Our target is a DUF551 domain-containing protein from Agaricineae.

Target sequence: MVYKAAGYKLSVAQAQAWIKQATGKECPGPDIPDVLKRILKDANINWLAICGTSYEGKDTILVVRHQGEDRNSTMENCIPANERPQDKKAKGIFLEMSGLKDEEVEWVTIPDPYGDLNPWWIG

Starting binder sequence: SKELEEEGRKVVEYLEKGDEKAAREKLRKIYEKYFKKMDPKARQEKAYKLLKRLLEEAKEKYKNDPEKYKELKKRLAKLFRLVNFFGQ

Here is the predicted structure of the unmutated complex.
């Protein structure tokens, strides 16, 4: 049983480009989650959250649509969460605000070892 | 490693004092000394083990103040999520 998160995968460079577009300022890596959360809050968007993680051996920003406990998943065998029609609608809005292209953004599901300690929506 | 755990306790001490900037800077120094050369998955795993150890100690310290433990846990876990980004 693990907490897992599903959403849209960004590289650190993609997240930094989004921030540069939105604020006109460069953003060092450790500041990315808080700055993106502020950008979303200022746009009155409460249906996305921001999480830093590792994915395929790389530091990754996940723009989270779903988070929750999954009794059938493990850290080694995380069952993918489906991208639903409402997630695709949210993606369209996200792409427009971020300036990213559809082909640059992949839906992924990632196990979250911190999820029971600090859920993305709260922290 | 006992040295790593002692450095981790200093992060907790800064959070207990409400000095989140000092706590973040201390964690960045721990990253530089102990985690920087690791790949991101191994770094995340080692950071999580350190976090669990610190939380076990804090749970005992605050066994009679569960709200204080809950708040410290939230802040410490939020801070530890940054470990993967200190090199960016």
């Amino acid at each position: 049983m693990v907490y897992k998160a599903a959403g849209y995968k960004l590289s650190v460079a993609q997240a930094q480009a989004w921030i540069k577009q939105a604020t006109g300022k460069e953003c060092p890596g450790p500041d990315i989650p808080d700055v993106l959360k502020r950008i979303l809050k200022d746009a009155n968007i409460n249906w996305l959250a921001i999480c830093g993680t590792s994915y395929e051996g790389k530091d990754t920003i996940l723009v989270v649509r779903h988070q929750g406990e999954d009794r059938n998943s493990t850290m080694e065998n995380c069952i993918p969460a489906n991208e639903r029609p409402q997630d695709k609608k949210a993606k369209g809005i996200f792409l427009e605000m971020s300036g990213l292209k559809d082909e640059e953004v992949e839906w992924v599901t990632i196990p979250d070892p911190y999820g029971d300690l600090n859920p993305w929506w709260i922290g | 490693s006992k040295e790593l755990e002692e450095e981790g306790r200093k992060v907790v001490e800064y959070l207990e004092k409400g000095d989140e900037k000092a706590a973040r800077e201390k964690l960045r120094k721990i990253y530089e000394k102990y985690f920087k050369k690791m790949d991101p998955k191994a770094r995340q795993e080692k950071a999580y083990k350190l976090l669990k150890r610190l939380l076990e100690e804090a749970k005992e310290k605050y066994k009679n103040d569960p709200e204080k433990y809950k708040e410290l846990k939230k802040r410490l876990a939020k801070l530890f999520r940054l470990v993967n980004f200190f090199g960016q």

Every structure and binding change here comes from computer prediction, not from the lab.

## Positions 78 and 81

We begin with p.Lys78Arg + p.Arg81Phe. In the binder's fourth helix, Lys78 touches target Gly123, while Arg81 forms a salt bridge with Asp112, hydrogen-bonds to Tyr114 and Asn118, and lies against Trp120. With these edits introduced, predicted affinity falls. The variant cannot be placed reliably, and we cannot apportion the blame.

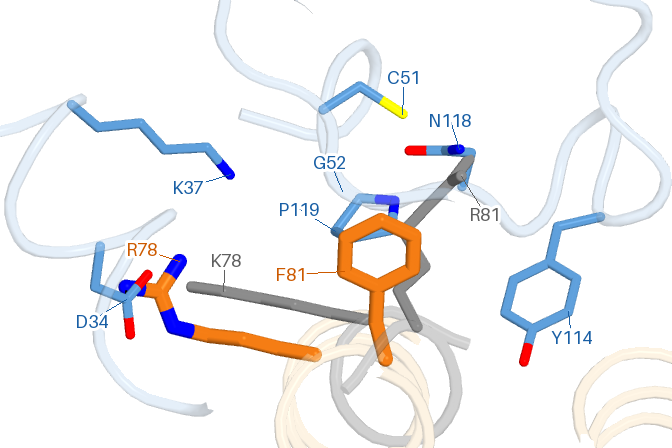
Here are p.Lys78Arg + p.Arg81Phe near target Asp34, Tyr114 and Asn118, with old side chains gray, new ones orange and target residues blue. The close-ups each come from a single predicted structure, whose polar contacts are dashed; the text counts only contacts that most of the models share.

## Positions 44 and 81

Next comes p.Gln44Tyr + p.Arg81Trp. Gln44, in the binder's third helix, hydrogen-bonds to the backbone of target Ser54, and Arg81 again starts beside Asp112. This variant is a weaker predicted hit than the starting design. Its position is uncertain, but notice that both variants so far remove the arginine's charge.

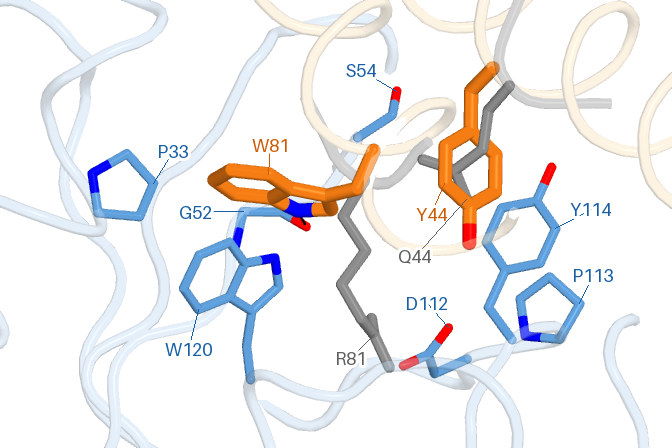
We see p.Gln44Tyr + p.Arg81Trp near target Ser54, Asp112 and Tyr114.

## Position 81 alone

Now p.Arg81Phe by itself replaces that partner of target Asp112. Checked in silico, it looks like a major downgrade. No dependable binding arrangement emerges. Phenylalanine offers neither charge nor side-chain hydrogen bonds, which this site probably needs.

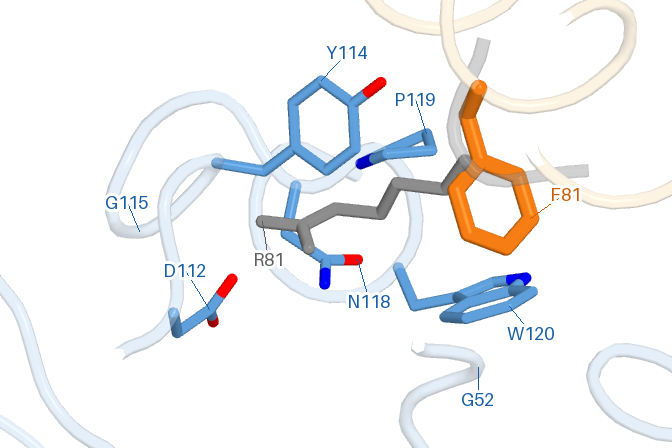
This is p.Arg81Phe near target Asp112, Tyr114 and Asn118.

## Position 51

The edit is p.Leu51Lys, where the binder's third helix rests on target Tyr114 and Leu117. The modelled hold becomes much looser. The binder finds no clear placement, plausibly because a charge is costly against this greasy patch.

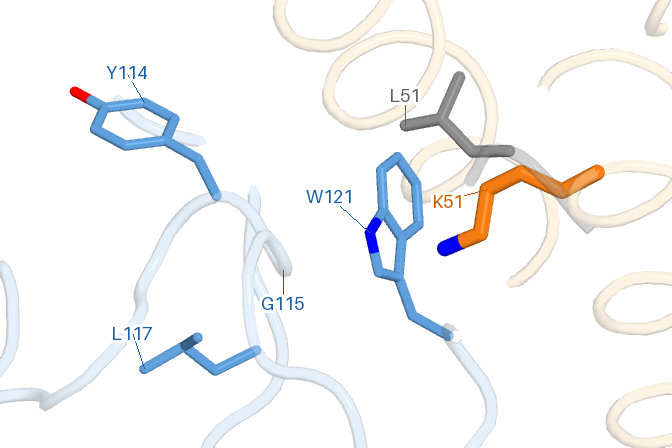
We see p.Leu51Lys beside target Tyr114 and Leu117.

## Position 43

With p.Arg43Lys, we edit a third-helix residue that forms a salt bridge with target Asp59. Predicted affinity is maintained. Lysine keeps the bridge, so either positive side chain seems to serve. Binder Gln44 switches its hydrogen bond from target Ser54 to Thr53.

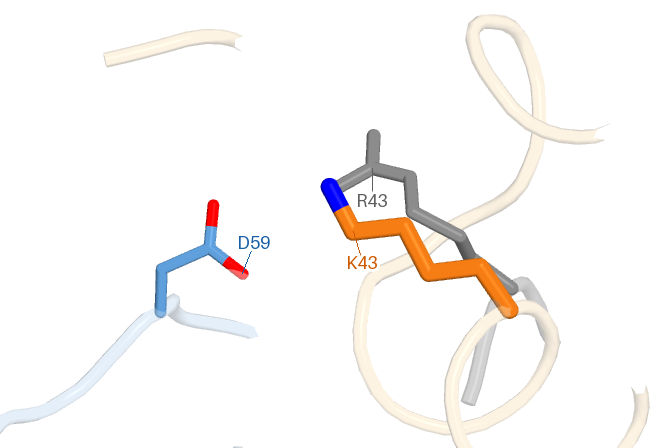
Here p.Arg43Lys faces target Asp59.

## Positions 44 and 88

Consider p.Gln44Phe + p.Gln88Asn. Binder Gln44 bonds to target Ser54, and Gln88, ending the binder's tail, touches Val12. With both introduced, computed affinity holds steady. Phe44 lies against target Pro113 and Tyr114, while Asn88 keeps Val12 and adds hydrogen bonds to Gly29 and Asp59. These gains may simply offset the lost bond.

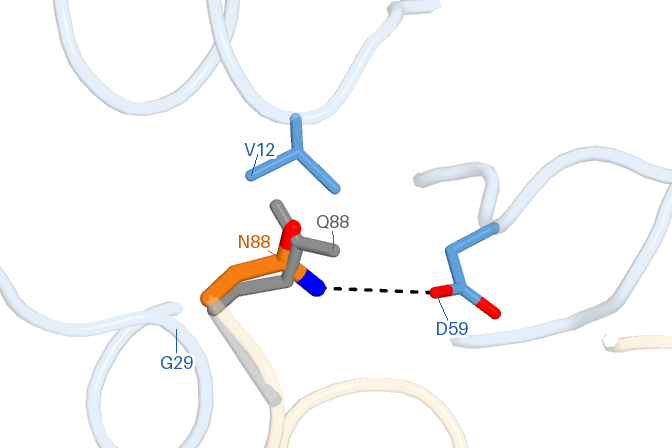
This shows p.Gln88Asn with target Val12, Gly29 and Asp59.

## Position 48

In the third helix, p.Tyr48Phe takes the hydroxyl off a ring that contacts target Pro113, Tyr114 and Leu117. The variant is a comparable predicted hit to the starting design. Those contacts all persist, suggesting that the ring does the work.

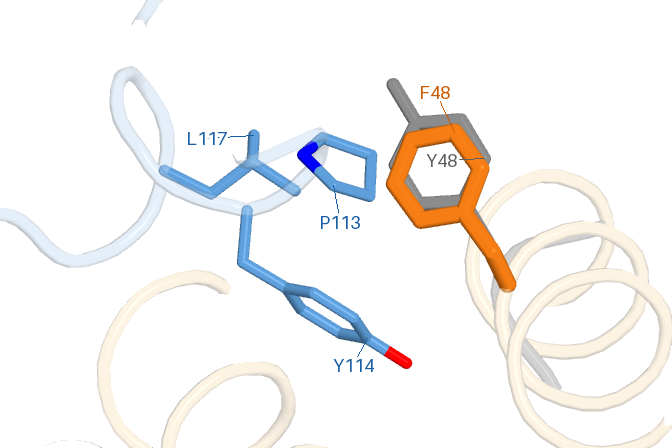
We see p.Tyr48Phe against target Pro113, Tyr114 and Leu117.

## Position 41

Our next edit, p.Lys41His, changes a third-helix residue that only grazes target Ser54. In silico, it looks like a wash. Histidine makes equally little contact, so this side chain probably matters little.

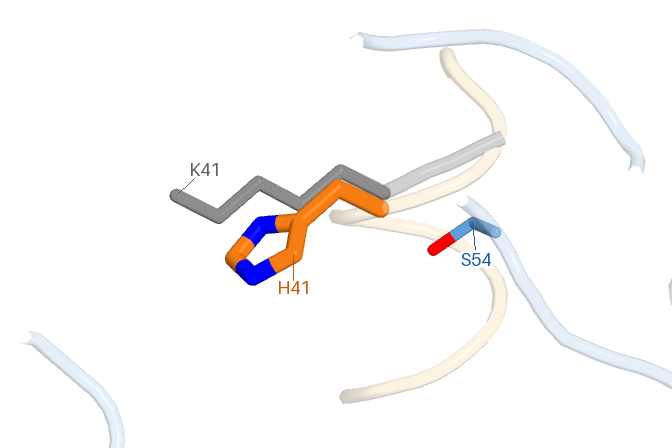
Here is p.Lys41His near target Ser54.

## Position 40

Take p.Pro40Ser, early in the third helix, where proline sits against target Gly57, Lys58 and Asp59. The predicted hold is tighter, and this becomes the best design so far. Ser40 hydrogen-bonds to target Ser54 and Asp59, the binder's Lys41 backbone also bonds to Ser54, and its Gln44 shifts to Thr53. Serine can donate hydrogen bonds where proline cannot, which likely suits this polar surface.

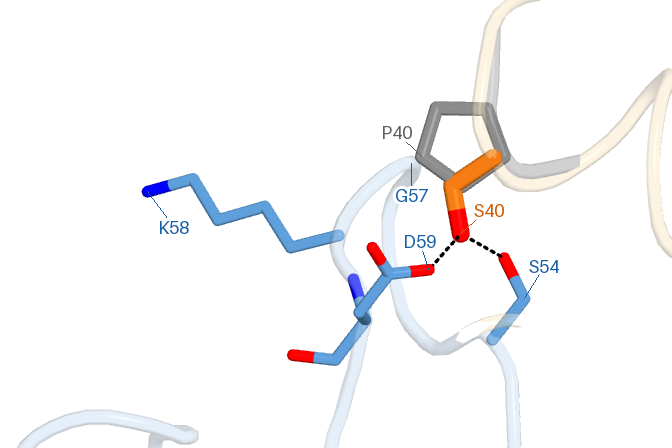
This shows p.Pro40Ser among target Ser54, Gly57, Lys58 and Asp59.

## Positions 28 and 43

Keeping Ser40, we try p.Arg28His + p.Arg43Leu. Binder Arg28, in the second helix, has no lasting target contact, while Arg43 pairs with Asp59. Predicted affinity is maintained, and neither edit is kept. Neither new residue engages the target steadily, and binder Arg81 loses some contacts. Binder Asn84, however, gains a hydrogen bond to Asp59, perhaps compensating for the missing bridge.

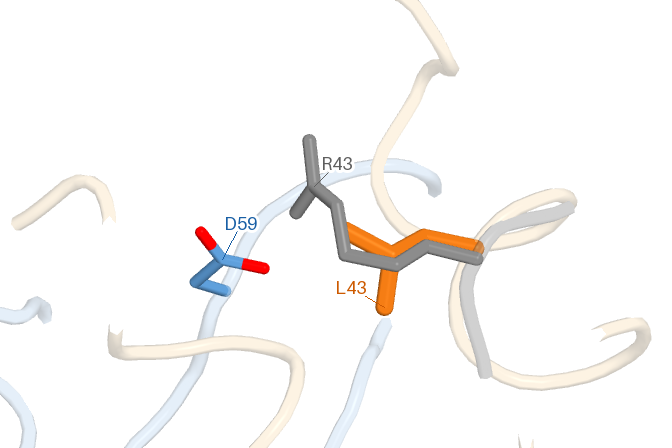
We see p.Arg43Leu near target Asp59.

## Positions 77 and 85

Now we have p.Ala77Glu + p.Phe85Lys. Ala77, in the binder's fourth helix, touches target Leu117 and Asn118, and Phe85, in its tail, nestles among Val12, Gly29, Gly52, Thr60 and Ile61. With these introduced, predicted affinity falls sharply. The model cannot settle on a complex. Both edits put charge at close, uncharged contacts, and either could be responsible.

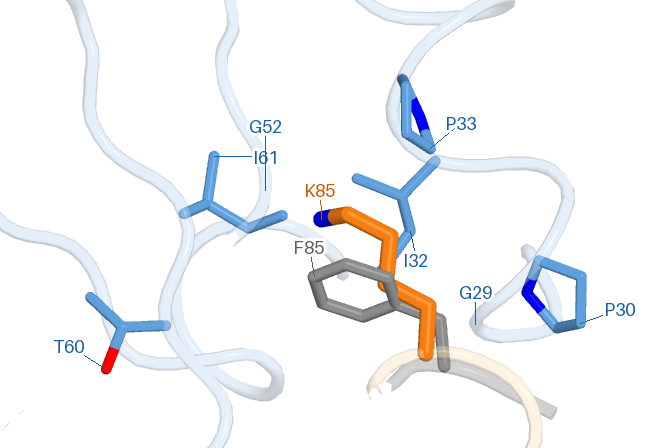
Here p.Phe85Lys, overlaid on the earlier design's pose, sits near target Gly29, Gly52 and Ile61.

## Positions 44 and 88 again

The edits are p.Gln44Tyr + p.Gln88His. By now, binder Gln44 bonds to target Thr53 and touches Ser54, Pro113 and Tyr114, while Gln88 touches Val12 and bonds to Gly29 and Asp59. This variant is a far stronger predicted hit than the best design so far, and both edits go forward.

Tyr44 keeps glutamine's partners and adds a hydrogen bond to target Asp112. His88 retains Val12 and Asp59, and binder Asn84 gains a bond to Asp59. Tyrosine's combination of ring and hydroxyl may suit this partly polar site, but we cannot credit either edit alone. Tyr44 also appeared in an earlier setback, although there Arg81 was missing.

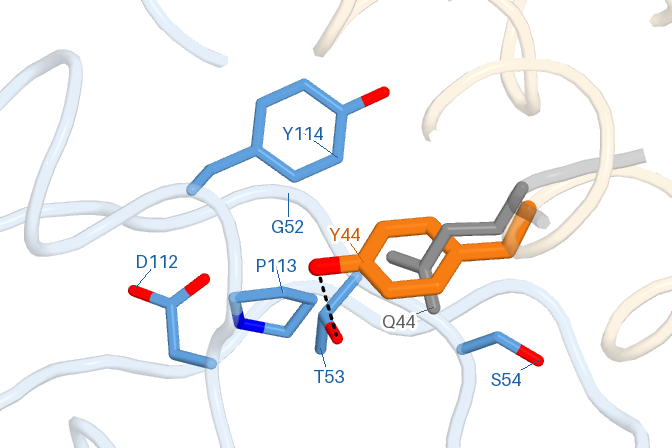
This shows p.Gln44Tyr with target Thr53, Ser54, Asp112 and Tyr114.

## Positions 44 and 84

Next is p.Tyr44Phe + p.Asn84Phe. Binder Tyr44 hydrogen-bonds to target Thr53 and Asp112, and Asn84, in the tail, to Asp59. Checked in silico, this looks like a severe downgrade. There is no trustworthy pose to inspect. Both edits strip out hydrogen-bonding groups, and either loss might matter.

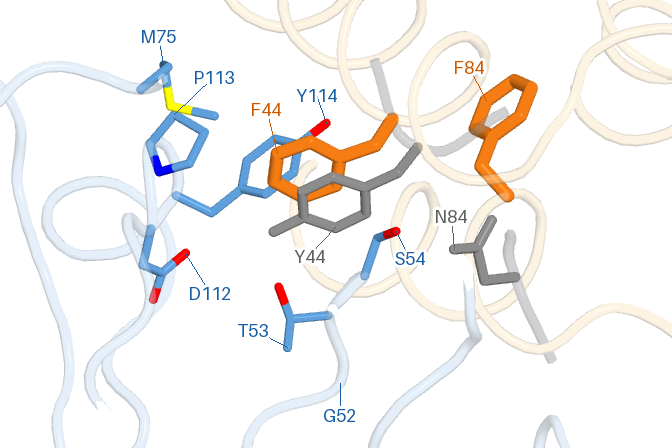
We see p.Tyr44Phe + p.Asn84Phe near target Thr53, Ser54 and Asp112.

## Position 73

With p.Lys73Glu, we reverse the charge of a fourth-helix residue touching target Leu117. The computed hold is far looser. Glutamate still touches Leu117, but elsewhere binder Lys78 loses a salt bridge to target Asp34, and Asn84 and Phe85 lose contacts with Asp59. The local contact doesn't explain this, though repulsion from the target's acidic face is a possibility.

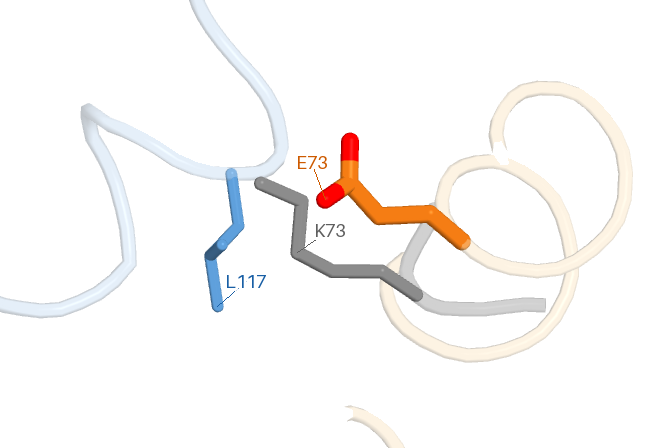
Here is p.Lys73Glu beside target Leu117.

## Position 51 again

The edit p.Leu51Tyr returns us to the binder leucine resting on target Tyr114 and Leu117. Predicted affinity improves, giving a new best design so far. Tyr51 keeps the Tyr114 contact, while both it and binder Leu55 part from Leu117. Perhaps ring against ring fits better, and unlike lysine, tyrosine brings no charge to the patch.

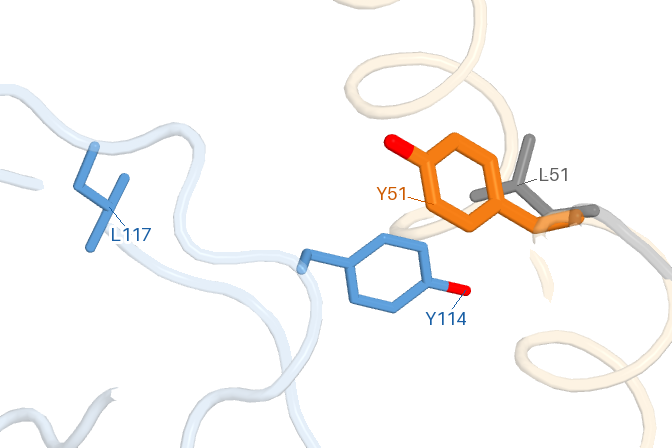
This shows p.Leu51Tyr with target Tyr114 and Leu117.

## Positions 81 and 86

On that design, we try p.Arg81Tyr + p.Phe86Trp. Binder Arg81 now forms salt bridges with target Asp112 and Asp116, and Phe86, in the tail, leans on Pro30. With these introduced, predicted affinity drops steeply. Trp86 stays on Pro30, and Tyr81 hydrogen-bonds to Asp112 and touches Cys51, Gly52 and Tyr114, but the bridges are gone. Given the earlier variants at 81, lost charge is the likelier cause, though tryptophan may contribute.

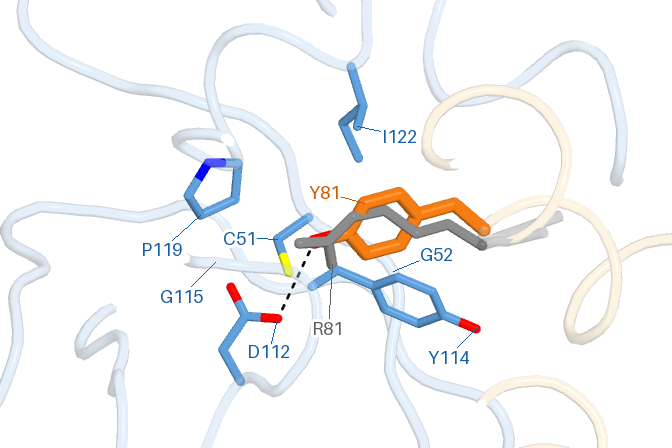
We see p.Arg81Tyr near target Cys51, Gly52, Asp112 and Tyr114.

## Position 84

Now p.Asn84Ile replaces the tail asparagine that hydrogen-bonds to target Asp59. The variant is a much weaker predicted hit than the best design so far. Its placement is unresolved. Isoleucine cannot supply that bond, so the site probably needs a polar residue, which could also explain the earlier result with Phe84.

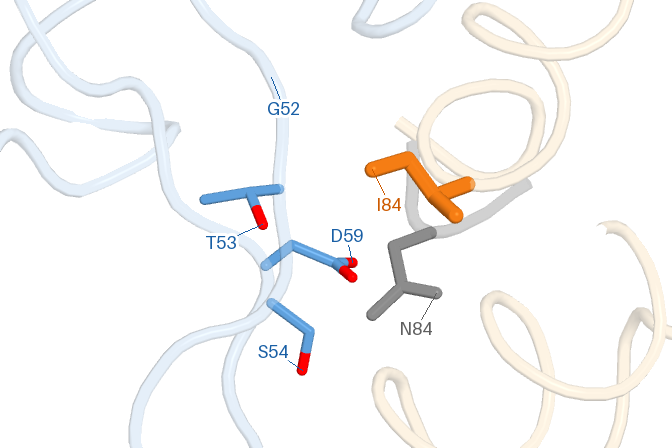
Here is p.Asn84Ile near target Ser54 and Asp59.

## What the target wants

The overall best design carries p.Pro40Ser + p.Gln44Tyr + p.Leu51Tyr + p.Gln88His. It is predicted to bind far better than the start, with a confidently modelled interface.

Final binder sequence: SKELEEEGRKVVEYLEKGDEKAAREKLRKIYEKYFKKMDSKARYEKAYKLYKRLLEEAKEKYKNDPEKYKELKKRLAKLFRLVNFFGH

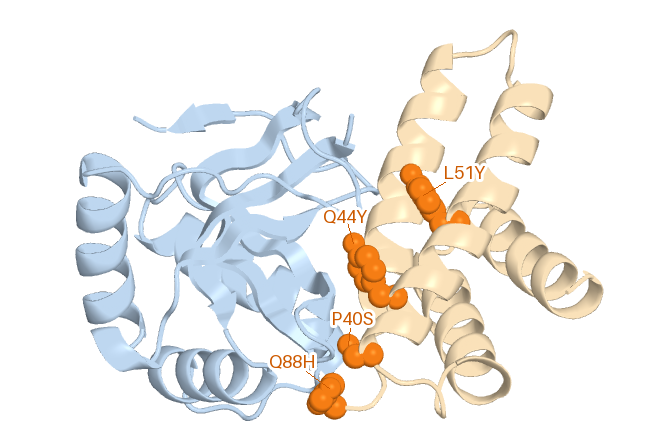
The final complex has the target pale blue, the binder pale orange and the changed side chains as orange spheres.

The predictions favor arginine at binder position 81, facing target Asp112 and Asp116, and hydrogen-bonding residues around target Asp59: Ser40, Asn84 and His88. They favor rings at binder positions 44, 48 and 51, gathered around target Tyr114. Tyr44's hydrogen bonds are absent from the final model, so its packing may matter more.

In the tail, binder Phe85 sits against target Val12 and Ile61, and Phe86 against Pro30. Binder Arg24 and Lys78 pair with target Asp31 and Asp34. None of these positions was tested alone. Binder positions 41 and 43 appear tolerant.

The predictions argue against aromatic replacements for the binder's Arg81, lysine at 51, glutamate at 73, greasy residues at 84, and introducing charges at 77 and 85 together.